Substitutions in a minibinder against a Lactobacillus protein kinase domain-containing protein

The target was a protein kinase domain-containing protein from Lactobacillus.

Target sequence: MNREGYSFIPKYINAFWVNNSLFLEESYIPGKTLDEIIRNDLKERKQVMSNFKNILLIIHKLHKFDDYIIHDISPANIIFYNKRFYLIDFESFSKSEVKVSTLYGTRGFFDNDYDMNDQTIDYFALARVYYFLRNAKEYRQLSEKRQSFQLTDSEIQKNLWFKKCMNHSYKNDEDWLVDYEKYVGIKQ

Starting binder: MPTRVVPLDPDRRARSGMTTVDVVRLAARLAGAPPDEEPPEAEELVEYVPDRGYVLVRYRGRVVRVPL

Predicted structure:
């Protein structure tokens, strides 16, 4: 167990009830969500892309922490500030051995056709973040439509790391990380 | 240090299998803080401002803006 806490998690300050509602007070992380960064088509997208491996490392630490599945990895839940990533919103976490009653996630970042509850859910979601960082127009269209969408970037879709994420093929974080370096990291 | 106050949605707990108290405990553990066994009630309702979507409460000597 990490006794010092993770640097990519907001500091815990308080929790308290106000009537029947529970509130969590945590440190504010100045910076932009990846949702804001993708939508604004700014220089920050390039900085996020060049640091993207660090998000994989964050997910790996959380997967090792207590065998959690993050479930709702999406651009709105990741903040980029001072070249570092921070994860916010912990309500979606589940354990791999727990059968959740309803599949859930953010549209475009969870696989409607996958009915298992395992850590490959997080690989799928992060690969979609990778995709939309490089295809911001498709990201904006995603939030404007309720219908299904199609990924059109054939170069990314041929990338073996991306394909294995989309197909839920990785069995562990180690193979996932090795393939990222081999098929994405070396080419950058 | 600036802070933010996040309402925890009990309806999300039915989907994830965690209670709102479980979410608080997870957030504390991830941040390296000792988890509260049972979060306390706020000490005082200072001002109810529903038209602007918040309430001011007192907790541990501080006035905190809480979203409704």
């Amino acid at each position: 167990m990490n006794r010092e806490g993770y640097s990519f998690i907001p500091k815990y300050i308080n929790a308290f009830w106000v009537n029947n509602s529970l509130f969590l007070e945590e440190s504010y992380i100045p910076g932009k969500t990846l949702d804001e960064i993708i939508r604004n088509d700014l220089k920050e997208r390039k900085q996020v892309m060049s640091n993207f491996k660090n998000i994989l490392l964050i997910i790996h630490k959380l997967h090792k922490f207590d065998d959690y599945i993050i479930h709702d990895i999406s651009p709105a839940n990741i903040i980029f500030y001072n070249k570092r990533f921070y994860l916010i919103d912990f309500e979606s976490f589940s354990k791999s051995e727990v059968k959740v009653s309803t599949l859930y996630g953010t549209r475009g970042f969870f696989d409607n056709d996958y009915d298992m509850n395992d850590q490959t859910i997080d690989y799928f979601a992060l690969a979609r973040v990778y995709y939309f960082l490089r295809n911001a127009k498709e990201y904006r269209q995603l939030s404007e439509k309720r219908q299904s969408f199609q990924l059109t970037d054939s170069e990314i879709q041929k990338n073996l790391w991306f394909k294995k994420c989309m197909n839920h093929s990785y069995k562990n974080d180690e193979d996932w990380l090795v393939d990222y370096e081999k098929y994405v990291g070396i080419k950058q | 240090m600036p802070t933010r106050v996040v309402p925890l949605d009990p309806d999300r707990r039915a989907r994830s299998g965690m209670t709102t108290v479980d979410v608080v405990r997870l957030a504390a553990r991830l941040a390296g803080a000792p988890p509260d066994e049972e979060p306390p009630e706020a000490e005082e309702l200072v001002e109810y401002v529903p038209d602007r979507g918040y309430v001011l409460v007192r907790y541990r000597g501080r006035v905190v803006r809480v979203p409704l």

The structures were modeled, not measured, so read every binding effect as a prediction.

1. R13A was checked in silico and looked like a binder upgrade. The arginine, in the binder's first helix, had no consistent partner, and the alanine only grazed target E91. Nearby, binder S16 gained hydrogen bonds to target Y104 and the S92 backbone, while binder M18 let go of target F93 and binder R29 of target F65 and D66. Removing a long, unpaired side chain may have let the helix settle better. R13A was carried into the working design.

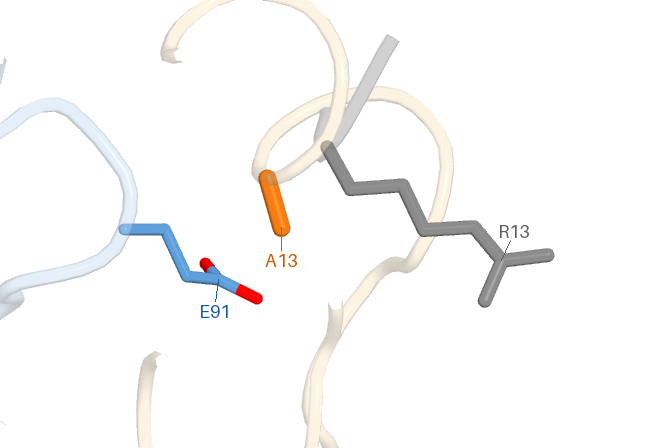
R13A beside target E91, with the old side chain in gray, the new one in orange and the target in blue. These views use one predicted model apiece and draw its polar contacts as dashes; the description keeps to bonds found in a majority of the models.

2. From what the model said, P2R likely had no effect on binding. In the binder's N-terminal loop, both proline and arginine made a main-chain hydrogen bond with target Y28. Arginine also leaned against that tyrosine, and the salt bridge from binder R29 to target D66 returned. Those additions apparently counted for little, and the working design kept proline.

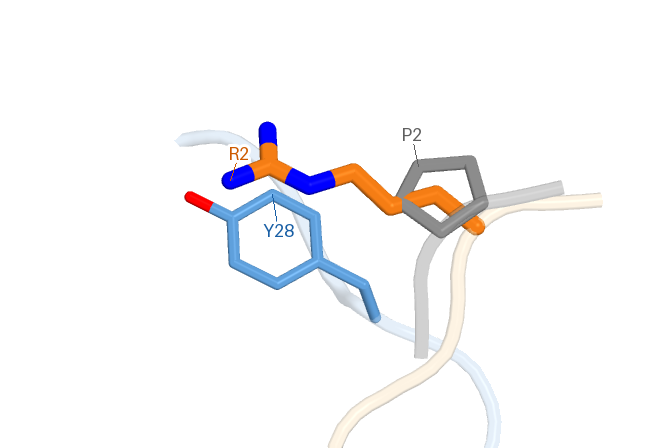
P2R shown with target Y28.

3. Predicted binding to the target, given A27R, stayed level. This alanine in the binder's second helix sat against target L24 and F90. Arginine kept the L24 contact, formed a salt bridge with target E26, and traded packing against F90 for a hydrogen bond to its backbone. Binder V23 also lost F90, and binder S16 lost its bond to the target E91 backbone. The gains and losses plausibly canceled, and alanine stayed.

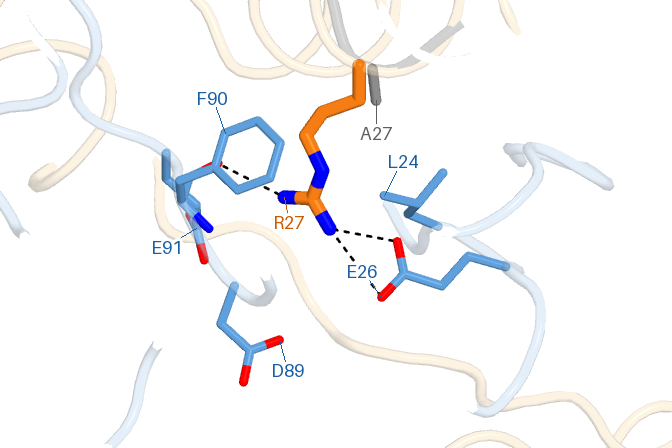
A27R among target L24, E26, D89, F90 and E91.

4. Given R12Q, the model expected unaltered binding. From the binder's first helix, R12 formed salt bridges with target D72, D89 and E91. Glutamine gave these up but still rested against E91 and hydrogen-bonded to target S92. Charge pairs can look more valuable than they are, because forming them means stripping water from both partners, which may explain the tolerance here. The working design retained arginine.

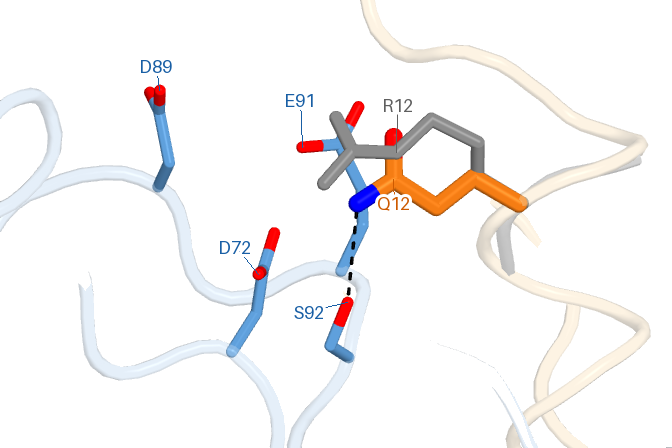
R12Q with target D72, D89, E91 and S92.

5. On a computational check, L8F looked like a downgrade. The leucine, in the loop after the binder's first strand, nestled against target L22, L24 and E91 and shared a backbone hydrogen bond with L22. Phenylalanine kept all of that, but binder A27 lost contact with target L24. The larger, rigid ring may have crowded a patch that binder positions 8 and 27 shared. Leucine was kept.

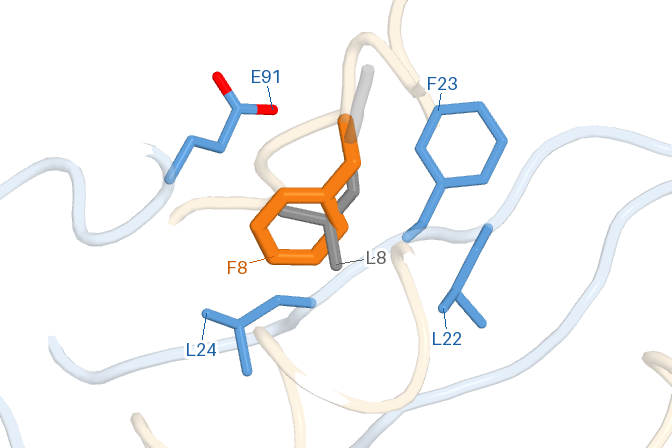
L8F next to target L22, F23, L24 and E91.

6. According to the model, V5L likely left binding as it was. Valine in the binder's first strand lay against target F23 and E25, whereas leucine kept E25 and exchanged F23 for target F16. Binder R4 lost its salt bridge to target E26 as binder R29 regained its own to target D66. One aromatic partner seemed about as good as the other, and the substitution was not adopted.

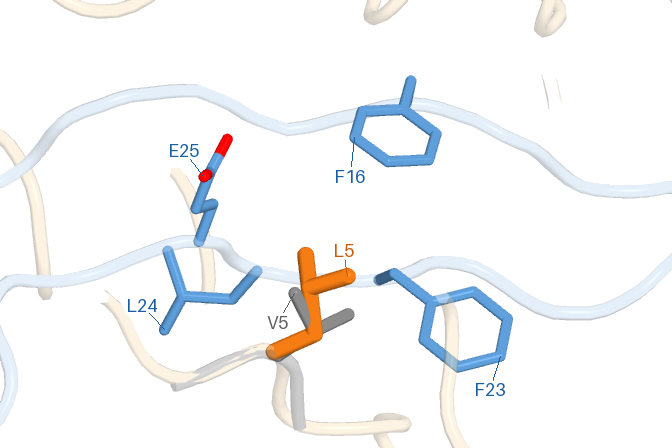
V5L alongside target F16, F23, L24 and E25.

7. With V55Q, computed binding rose. The valine, in the binder's third strand, had no lasting contact with the target, and glutamine merely brushed target V18, so the direct contacts did not explain the gain. Farther away, binder M18 recovered target F93 and binder R29 recovered target F65 and D66, while binder S16 lost target Y104 and binder V23 lost target F90. The binder may have seated differently, though the D66 salt bridge had also appeared in steps 2, 5 and 6 without benefit. The working design became R13A/V55Q.

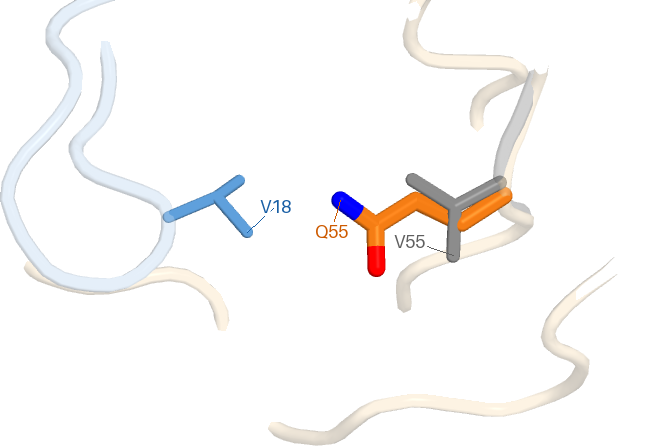
V55Q shown with target V18.

8. Given P2R on this new background, the expected binding was unchanged. As in step 2, arginine preserved the backbone hydrogen bond with target Y28 and added packing against it. This time the neighboring binder T3 slipped away from target I13. The same outcome on both backgrounds suggested that this terminal side chain mattered little, and proline remained.

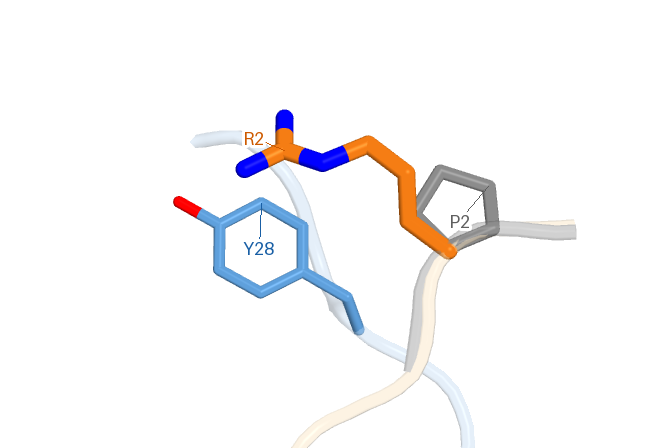
P2R beside target Y28.

9. V23K was checked in silico and looked like a wash. Valine in the binder's second helix touched target E91. Lysine did too, adding hydrogen bonds to the backbone of target E91 and F93. However, binder S16 shifted from target E91 and S92 toward F93 and S94, and binder M18 lost target E91. Backbone carbonyls suit a lysine's amino group, but here it seemed mostly to displace its neighbors' contacts. Valine stayed.

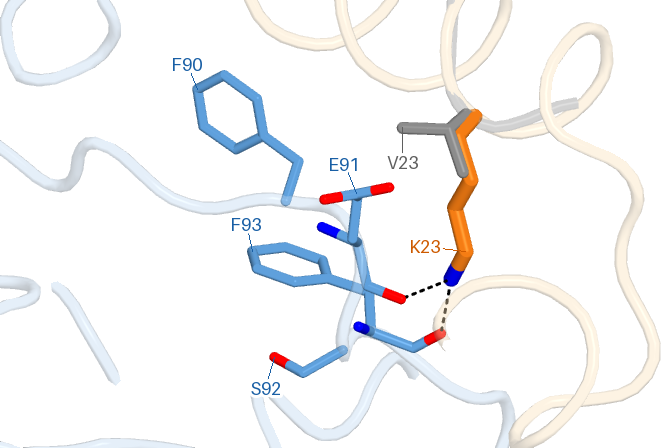
V23K with target F90, E91, S92 and F93.

10. Going by the model, S16M likely made no difference to binding. The serine, in the binder's first helix, hydrogen-bonded to the target E91 backbone and touched target S92. Methionine gave up that bond and stretched across target H71, S92, F93, S94 and Y104. Broader contact with this partly polar surface may only have repaid the lost bond and the cost of ordering a flexible side chain. The working design kept serine.

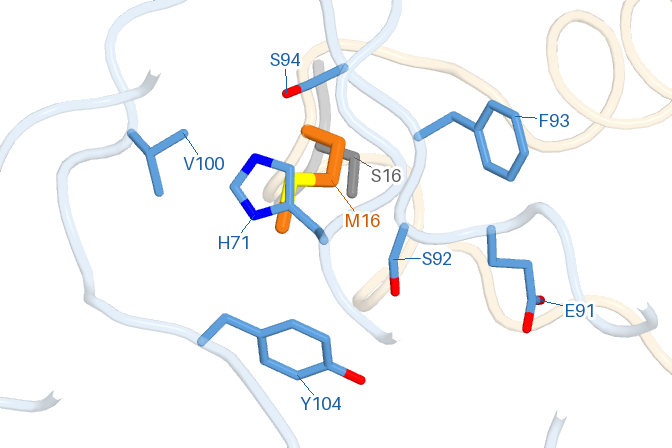
S16M among target H71, E91, S92, F93, S94 and Y104.

11. Modeled binding, given A31S, held steady. Alanine at the end of the binder's second helix sat against target K11 and Y12. Serine lost K11, stayed against Y12 and hydrogen-bonded to its backbone. The hydroxyl found a partner, but probably one no better than the water it left behind. This substitution was not carried forward.

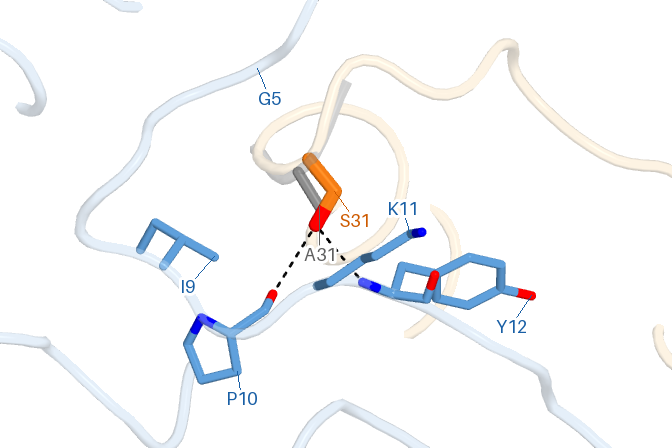
A31S near target G5, I9, P10, K11 and Y12.

12. Given Y59V, the model expected improved binding. Tyrosine in the binder's third strand lay across target N14 and F16, while valine touched only F16. Elsewhere, binder V23 regained target F90 and binder P39 lost its backbone hydrogen bond to target W17. The contacts alone gave no clear reason for the gain. Valine's preference for strands may have helped, or the tyrosine may have been too bulky for a close fit. Y59V joined the working design.

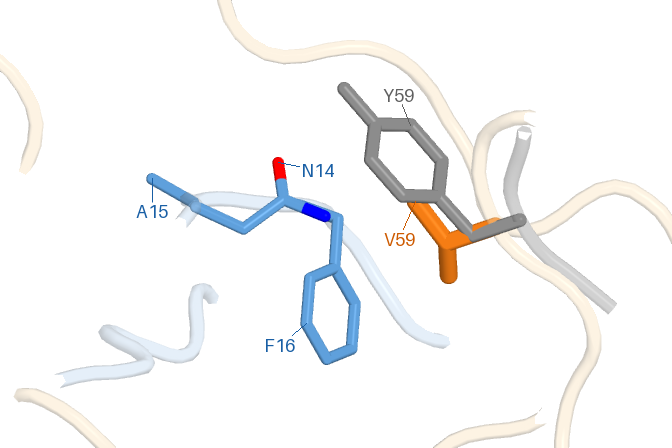
Y59V facing target N14, A15 and F16.

13. Checked computationally, E41D came out about even. The glutamate, in the loop after the binder's second helix, rested on target W17, which the shorter aspartate hardly reached. Binder R4 also lost contact with target Y28. The flanking binder residues P40 and A42 kept their main-chain hydrogen bonds with W17, which probably held this loop with either side chain. Glutamate was retained.

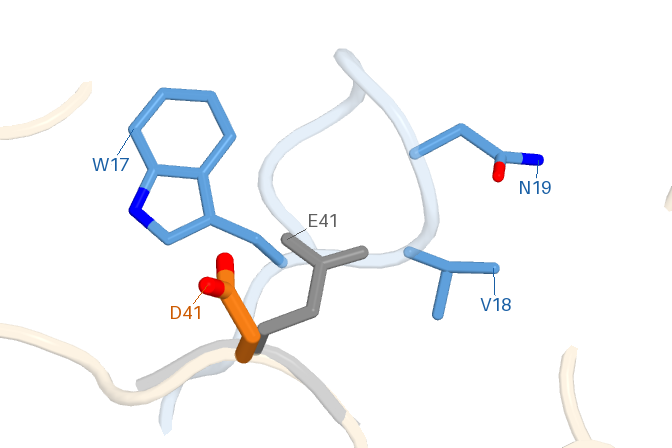
E41D with target W17, V18 and N19.

14. From what the model said, V59A likely neither helped nor hurt binding. Alanine at this third-strand position still reached target F16. Binder P39 recovered its hydrogen bond to target W17, and binder R60 settled against target N14. Since alanine favors strands less than valine yet did as well, relief of bulk became the likelier reading of step 12. The working design kept valine.

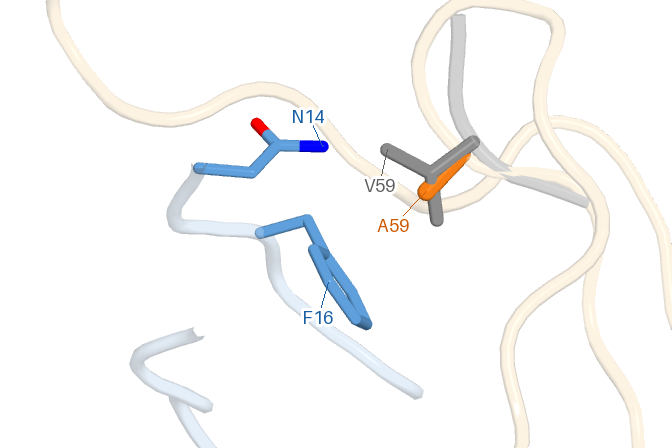
V59A beside target N14 and F16.

15. Predicted binding with T3V stayed level. Threonine in the binder's first strand touched target I13 and E25 and hydrogen-bonded to E25. Valine, similar in shape but lacking the hydroxyl, kept only I13. That hydrogen bond apparently contributed little on balance, or a more hydrophobic neighbor for I13 made up for it. Threonine stayed.

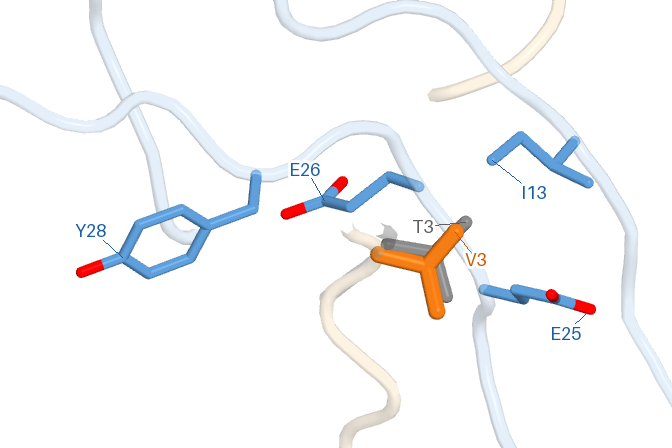
T3V near target I13, E25, E26 and Y28.

The best design overall was R13A/V55Q/Y59V, which had a confidently modeled interface and was predicted to bind far better than the start.

Final binder: MPTRVVPLDPDRAARSGMTTVDVVRLAARLAGAPPDEEPPEAEELVEYVPDRGYQLVRVRGRVVRVPL

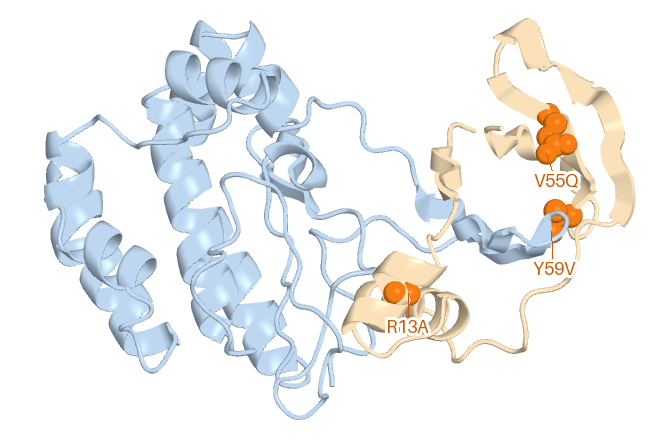
The whole final complex, with the target in pale blue, the binder in pale orange and the R13A/V55Q/Y59V side chains as orange spheres.

The predictions favored a binder that paired its backbone with the target's strands: binder R4, V6 and L8 with target E26, L24 and L22, and binder P40 and A42 with target W17. Compact hydrophobic side chains on the binder's second helix (V23, V24, L26, A27, L30 and A31) covered target Y12, L22, L24, F90 and F93, while binder V59, V64, V66 and P67 covered target F16 and F23. Many of these positions were never varied, so their roles rested on modeled contacts alone.

The predicted gains came at the margins, from alanine rather than arginine at binder position 13, glutamine rather than valine at 55, and a small hydrophobic residue at 59. Binder position 12 accepted arginine or glutamine, and extra polar bonds from positions 23, 27 and 31 brought no net advantage. The predictions favored keeping leucine at binder position 8, and avoiding the aromatic bulk of phenylalanine there and of tyrosine at 59.